User: The target is the HicB-like antitoxin of toxin-antitoxin system domain-containing protein from Secundilactobacillus oryzae.

Target sequence: MNTDLVSYPALFTPIANEHFLVSFPDIPGAFATANNLQDAFSVAVNTLGTLATKEKELPAPSALSCPQIELDGSMTVLITADVSNIKSPPNKKGF

Starting minibinder: SYRERIKEEIEETIEELEEFAKENGFEVEVNREKEYEIRVGAPPDADEETREEVKEYLREILRLMDKLN

Modelled complex:
């Protein structure tokens, strides 16, 4: 089975206890919230997947040669989403 | 109850975010089954100030959600 994958860095910013603000450095308009680290990964994948199916063009992803973890617990990780089931030519919808 | 009051405050803040997003062309998706999970998408031409305001709403919601635990 052929798999179409897109990969972008995501920034998980800790807010309060174990909650995260999820953002994408290369996609400035995309944000999400997560209630724990496991959900931060899941919501990041879902958000990226949604963007990849809705947008005709995404900005080029930055290279992430090494994961970064800051003293406050913020971290940048590579997120990969499977977009194999694109149903129609991409159209811009805003989101 | 304390929990119900916090959820009401969260809902009020979500409504403010949704109104701000509508005025500025952002899309907001709220998953209430997870108490709460929110995804936001901005138009490509949204300016930095508007994006920062959205993030501040999300930070406030996350701080409120911490009170539910």
């Amino acid at each position: 089975m052929n798999t179409d994958l897109v990969s972008y860095p995501a920034l998980f910013t800790p807010i309060a206890n174990e909650h995260f603000l999820v953002s994408f450095p290369d996609i400035p308009g995309a944000f999400a919230t997560a209630n724990n680290l496991q959900d931060a990964f899941s919501v990041a994948v879902n958000t990226l997947g949604t963007l990849a199916t809705k947008e005709k063009e995404l900005p080029a992803p930055s290279a992430l040669s090494c994961p970064q973890i800051e003293l406050d617990g913020s971290m940048t990780v590579l997120i990969t989403a499977d977009v194999s089931n694109i149903k129609s030519p991409p159209n811009k919808k805003g989101f | 109850s304390y929990r119900e009051r916090i959820k009401e405050e969260i809902e009020e803040t979500i409504e403010e975010l949704e109104e701000f997003a509508k005025e500025n062309g952002f899309e907001v998706e709220v998953n209430r089954e997870k108490e709460y999970e929110i995804r936001v998408g901005a138009p490509p031409d949204a300016d930095e100030e508007t994006r920062e305001e959205v993030k501040e709403y999300l930070r406030e919601i996350l701080r409120l959600m911490d009170k539910l635990n």

Expert: All structures and binding effects here are computed rather than measured.

User: Binder Leu62 packs against the target's Ile15, His19, Leu21 and Thr33. Can swapping leucine 62 to valine be regarded as beneficial?

Expert: No, it is predicted to be detrimental. Valine keeps the other contacts but misses Leu21, probably being too short to fill this patch.

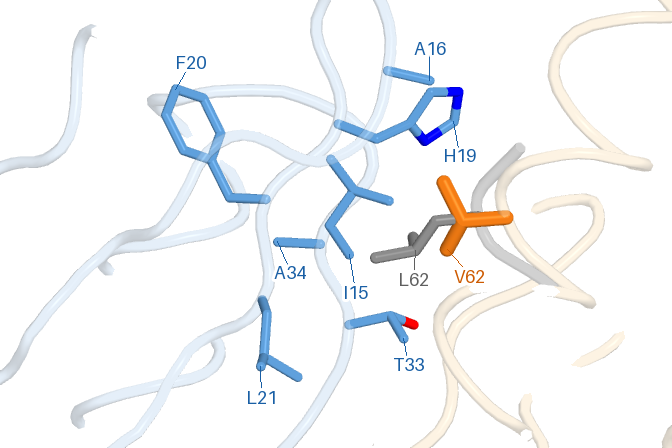
Leucine 62 to valine near target Ile15, His19, Leu21 and Thr33, with the old side chain gray, the new one orange and target residues blue. The close-ups each come from a single predicted structure, whose polar contacts are dashed; the discussion ignores those that don't recur across predictions.

User: Binder Ile38, in the second strand, hydrogen-bonds through its backbone to target Thr33. True or false: isoleucine 38 to proline weakens binding.

Expert: True, predicted binding is far worse, and no reliable complex emerges. Proline lacks a backbone NH, so it likely disrupts the pairing of binder and target strands.

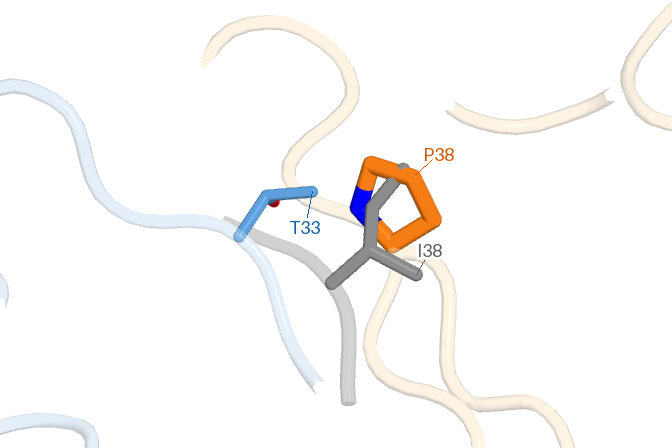
Isoleucine 38 to proline beside target Thr33.

User: Binder Lys34, in a loop, makes a salt bridge with target Asp39 and a backbone hydrogen bond to target Asn35. Tell me if lysine 34 to glutamate compromises binding.

Expert: Yes, predicted binding is compromised. Glutamate finds no stable contact, plausibly because Asp39 repels it.

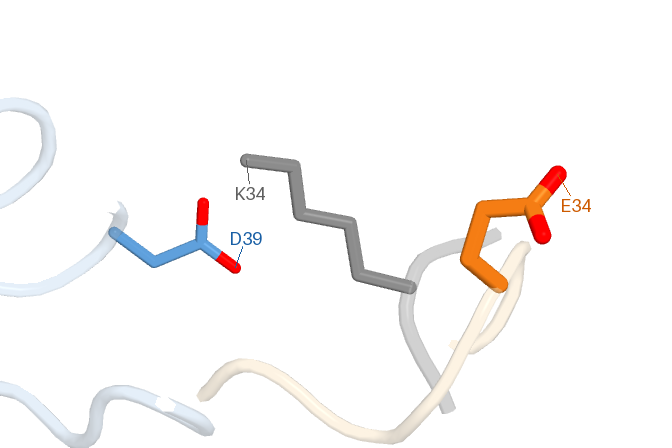
Lysine 34 to glutamate near target Asp39.

User: Binder Val40 pairs backbones with target Phe31 and rests against it. Describe the change in predicted affinity from valine 40 to arginine.

Expert: Predicted affinity falls sharply, leaving no trustworthy binding arrangement. A long, charged side chain probably fits poorly in this hydrophobic spot.

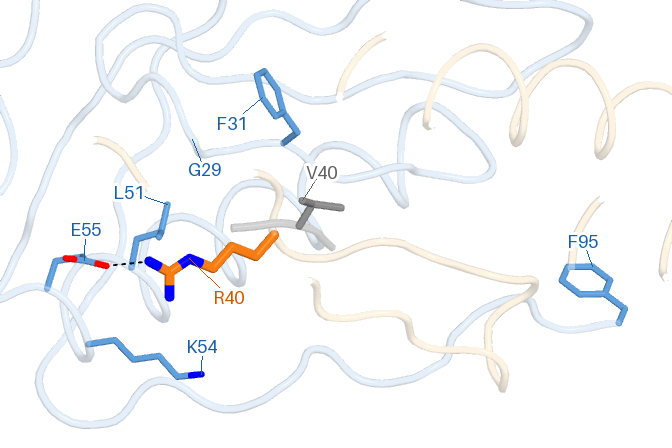
Valine 40 to arginine near target Phe31, Leu51 and Lys54.

User: Binder Glu27 forms a salt bridge with target Lys54 and touches target Phe95. Is glutamate 27 to aspartate likely to be harmful?

Expert: No, it is predicted to be neutral, so the baseline, the best design so far, is still the starting one. Aspartate loses Phe95 but keeps the salt bridge, suggesting that length matters little here.

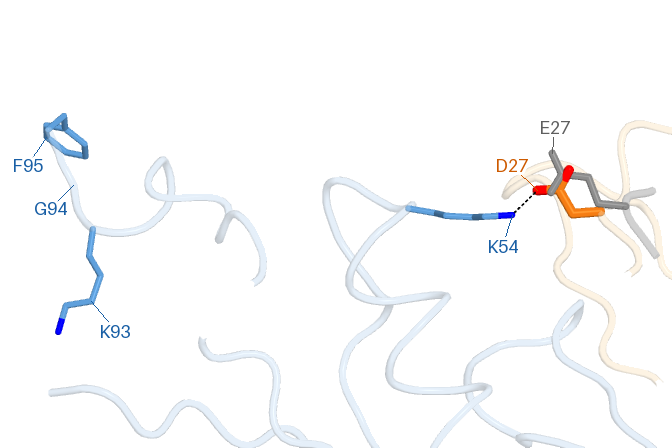
Glutamate 27 to aspartate near target Lys54 and Phe95.

User: Binder Arg59, in the second helix, leans on target Ile15. Can arginine 59 to alanine be regarded as beneficial?

Expert: No, it is predicted to be inconsequential. Alanine still touches Ile15, so the long side chain seems dispensable. Binder Lys34 also loses its salt bridge, without apparent cost.

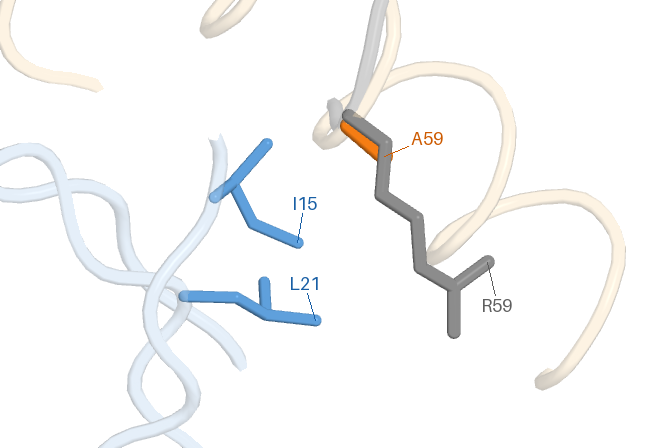
Arginine 59 to alanine near target Ile15 and Leu21.

User: Binder Met65 lies against target His19. True or false: with methionine 65 to glutamine, the binder no longer binds as well as the baseline.

Expert: False; it is predicted to bind better, and this variant becomes the baseline. Glutamine trades the His19 contact for a hydrogen bond to target Asn35, so an amide seems to suit this polar edge.

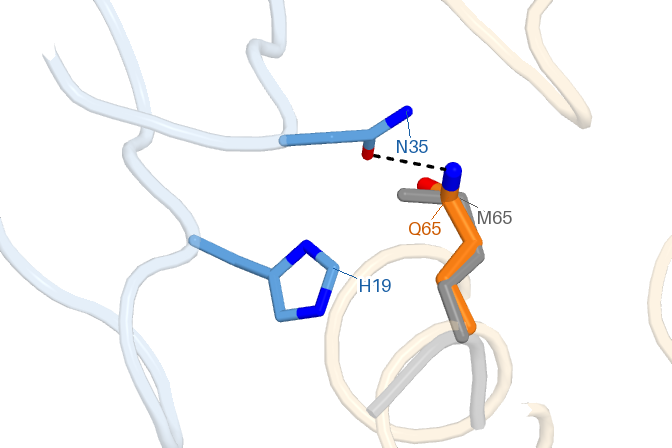
Methionine 65 to glutamine near target His19 and Asn35.

User: The backbone of binder Tyr36 hydrogen-bonds to target Asn35. Tell me if tyrosine 36 to phenylalanine compromises binding.

Expert: No, predicted binding is intact, and the baseline stays. Phenylalanine only grazes target Thr33 and Asn35, so neither the hydroxyl nor that hydrogen bond appears essential.

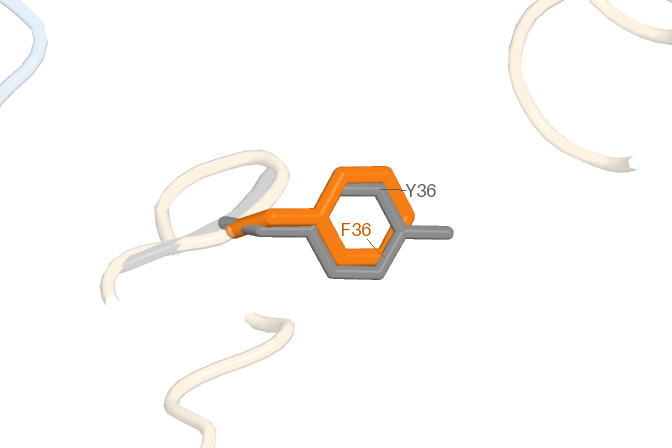
Tyrosine 36 to phenylalanine, with no target residue near enough to draw.

User: Binder Lys55 lies across target Leu21 and Phe31. Describe the change in predicted affinity from lysine 55 to histidine.

Expert: Predicted affinity falls. Histidine touches the same residues, so the contacts don't explain the loss. Perhaps a flexible chain fits this surface better than a ring.

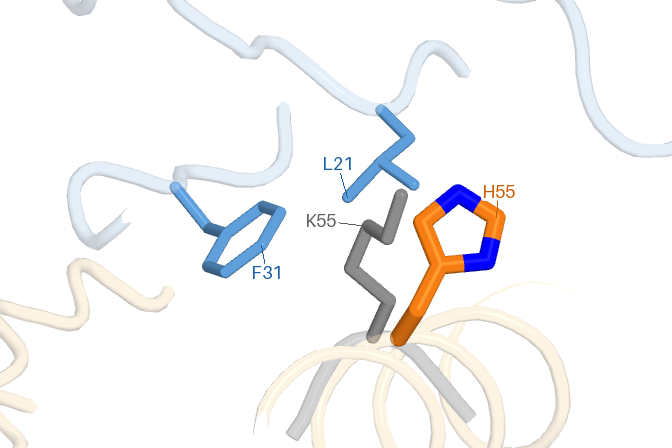
Lysine 55 to histidine beside target Leu21 and Phe31.

User: Back at binder Ile38, with its backbone bonds to target Thr33, is isoleucine 38 to phenylalanine likely to be harmful?

Expert: No, it is expected to be neutral and is not kept. The bonds survive and the ring adds packing against Thr33, though binder Leu58 and Leu62 lose target Leu21. Alongside the proline result, this suggests the backbone matters most here.

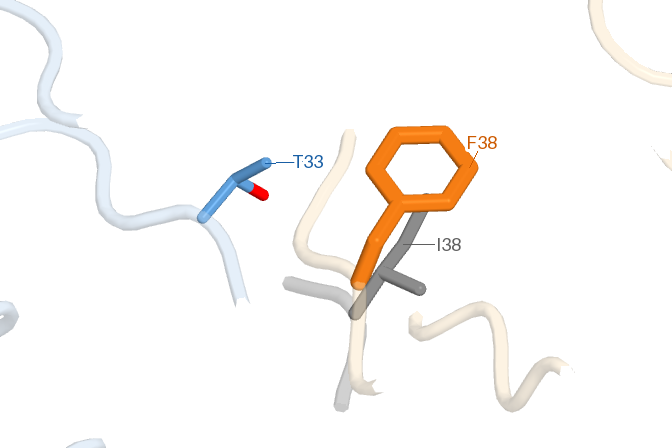
Isoleucine 38 to phenylalanine beside target Thr33.

User: Binder Leu62 covers target Ile15, His19, Leu21 and Thr33. Can leucine 62 to glycine be regarded as beneficial?

Expert: No, it is predicted to be strongly detrimental. Glycine merely brushes target Ala16 and His19. It likely leaves a cavity and may loosen the helix, fitting the smaller loss with valine.

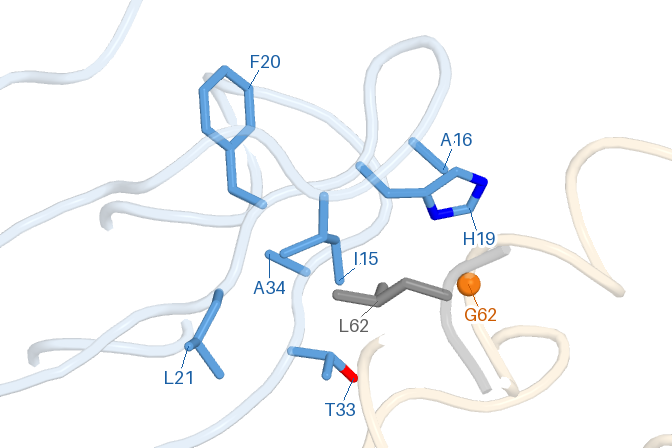
Leucine 62 to glycine near target Ile15, His19, Leu21 and Thr33.

User: In the baseline carrying Gln65, binder Lys34 contacts target Asn35 and Asp39. True or false: lysine 34 to glutamate weakens binding in this setting.

Expert: True, it is again predicted to bind less well. The backbone bond to Asn35 survives this time, but glutamate sits near Asp39. Since the alanine 59 variant loses the salt bridge harmlessly, repulsion may be the main problem.

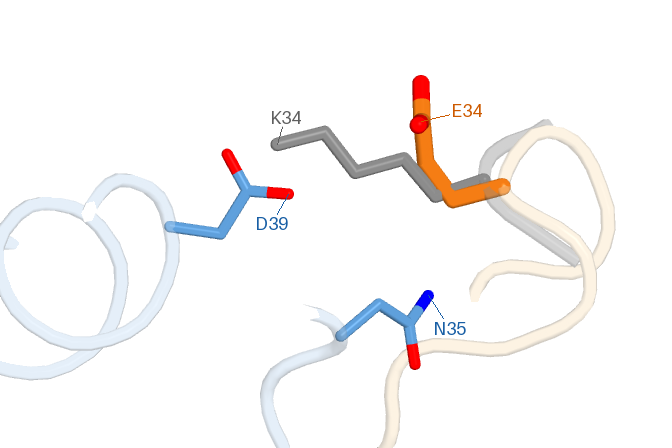
Lysine 34 to glutamate near target Asn35 and Asp39.

User: Binder Gly41, in the second strand, makes only faint contact with target Gly29. Tell me if glycine 41 to isoleucine compromises binding.

Expert: It doesn't; it strengthens predicted binding and joins Gln65 in the baseline. Isoleucine reaches Thr50, Leu51 and Lys54 on a target helix, probably burying nonpolar surface that glycine leaves uncovered. Binder Arg39 also gains packing against Thr50, while binder Val40 keeps only its backbone pairing with target Phe31.

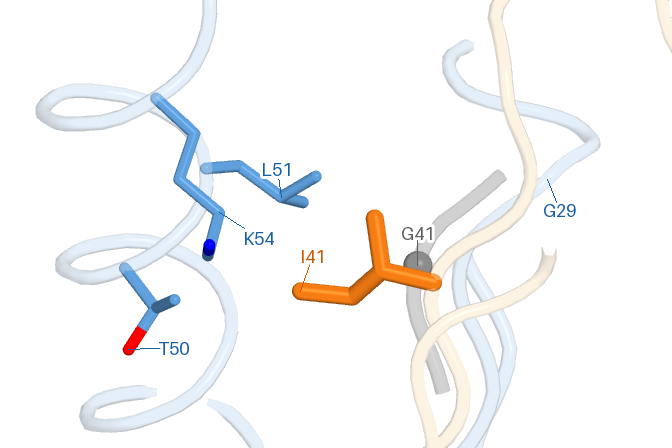
Glycine 41 to isoleucine near target Gly29, Thr50, Leu51 and Lys54.

User: Binder Lys55 rests on target Leu21 and Phe31. Describe the change in predicted affinity from lysine 55 to tryptophan.

Expert: Predicted affinity falls. Tryptophan keeps both contacts and adds target Ile15, while binder Lys34 loses its salt bridge. The cause is unclear, but both histidine and tryptophan replace a flexible, positive chain with a rigid ring.

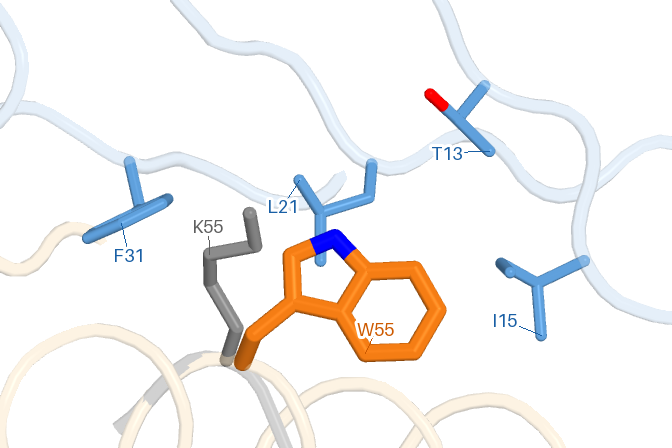
Lysine 55 to tryptophan near target Ile15, Leu21 and Phe31.

User: Binder Arg59 touches target Ile15. Is arginine 59 to isoleucine likely to be harmful?

Expert: No, it is predicted to be neutral, leaving the baseline unchanged. Isoleucine adds target Leu21, but binder Arg51 and Val54 lose target Phe31, possibly offsetting the gain. As with alanine, the position looks tolerant.

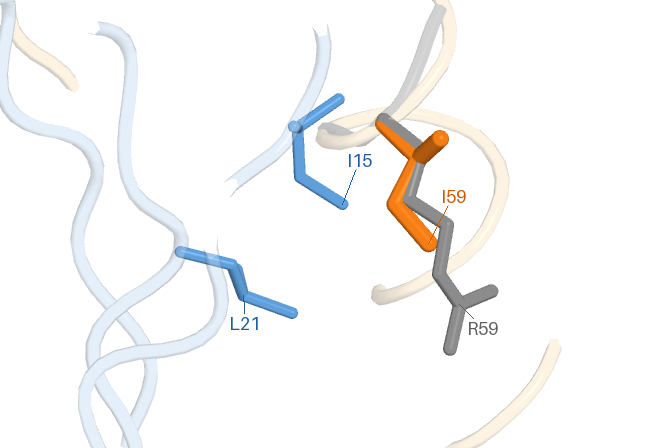
Arginine 59 to isoleucine near target Ile15 and Leu21.

User: Binder Ile41 sits against target Thr50, Leu51 and Lys54. Can isoleucine 41 to leucine be regarded as beneficial?

Expert: No, predicted affinity holds steady, so isoleucine stays. Leucine keeps Leu51 and Lys54 and exchanges Thr50 for target Ala30. Either branched hydrophobic side chain seems to fill the space.

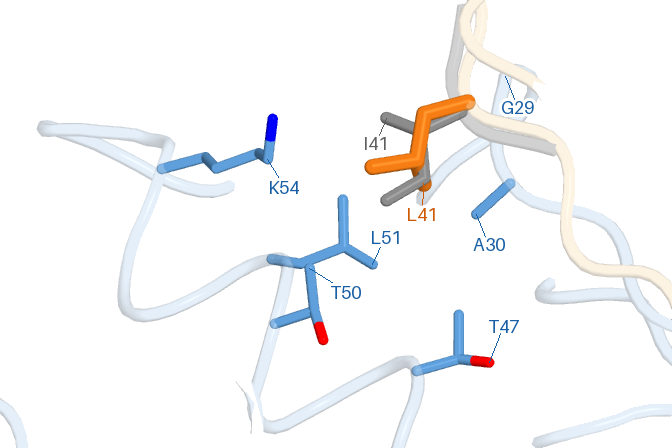
Isoleucine 41 to leucine near target Ala30, Thr50, Leu51 and Lys54.

User: Which design is best overall, and what does this target want from a binder?

Expert: The best carries methionine 65 to glutamine and glycine 41 to isoleucine. It is predicted to bind better than the start, with a confidently modelled interface.

Final sequence: SYRERIKEEIEETIEELEEFAKENGFEVEVNREKEYEIRVIAPPDADEETREEVKEYLREILRLQDKLN

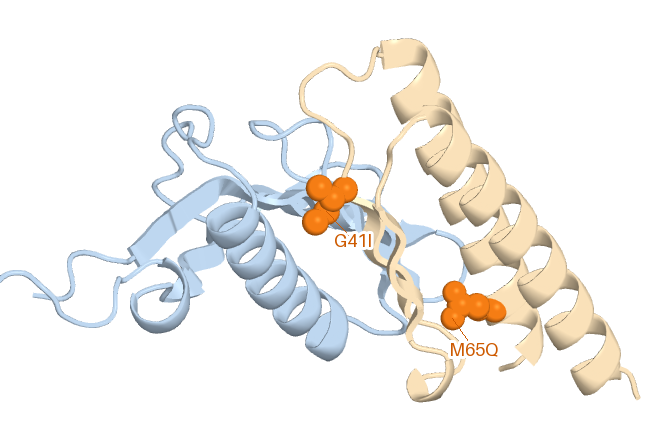
The final complex, with the target pale blue, the binder pale orange and side chains that differ from the start as orange spheres.

The predictions favor a binder whose backbone at positions 38, 40 and 42 pairs with target Thr33, Phe31 and Gly29. Along that stretch, they favor keeping valine at 40 and placing isoleucine or leucine at 41, against target Leu51 and Lys54.

On the binder's second helix, they favor leucine at 62 to cover the patch around target Ile15 and Leu21, lysine at 55 over target Leu21 and Phe31, and glutamine at 65 to hydrogen-bond with target Asn35. Lysine at 34 suits target Asp39, and either acidic residue at 27 pairs with target Lys54. Binder positions 36 and 59 tolerate the swaps tried.

The binder changes to avoid, on these predictions, are proline at 38, arginine at 40, a smaller side chain at 62, an aromatic ring at 55 and a negative charge at 34.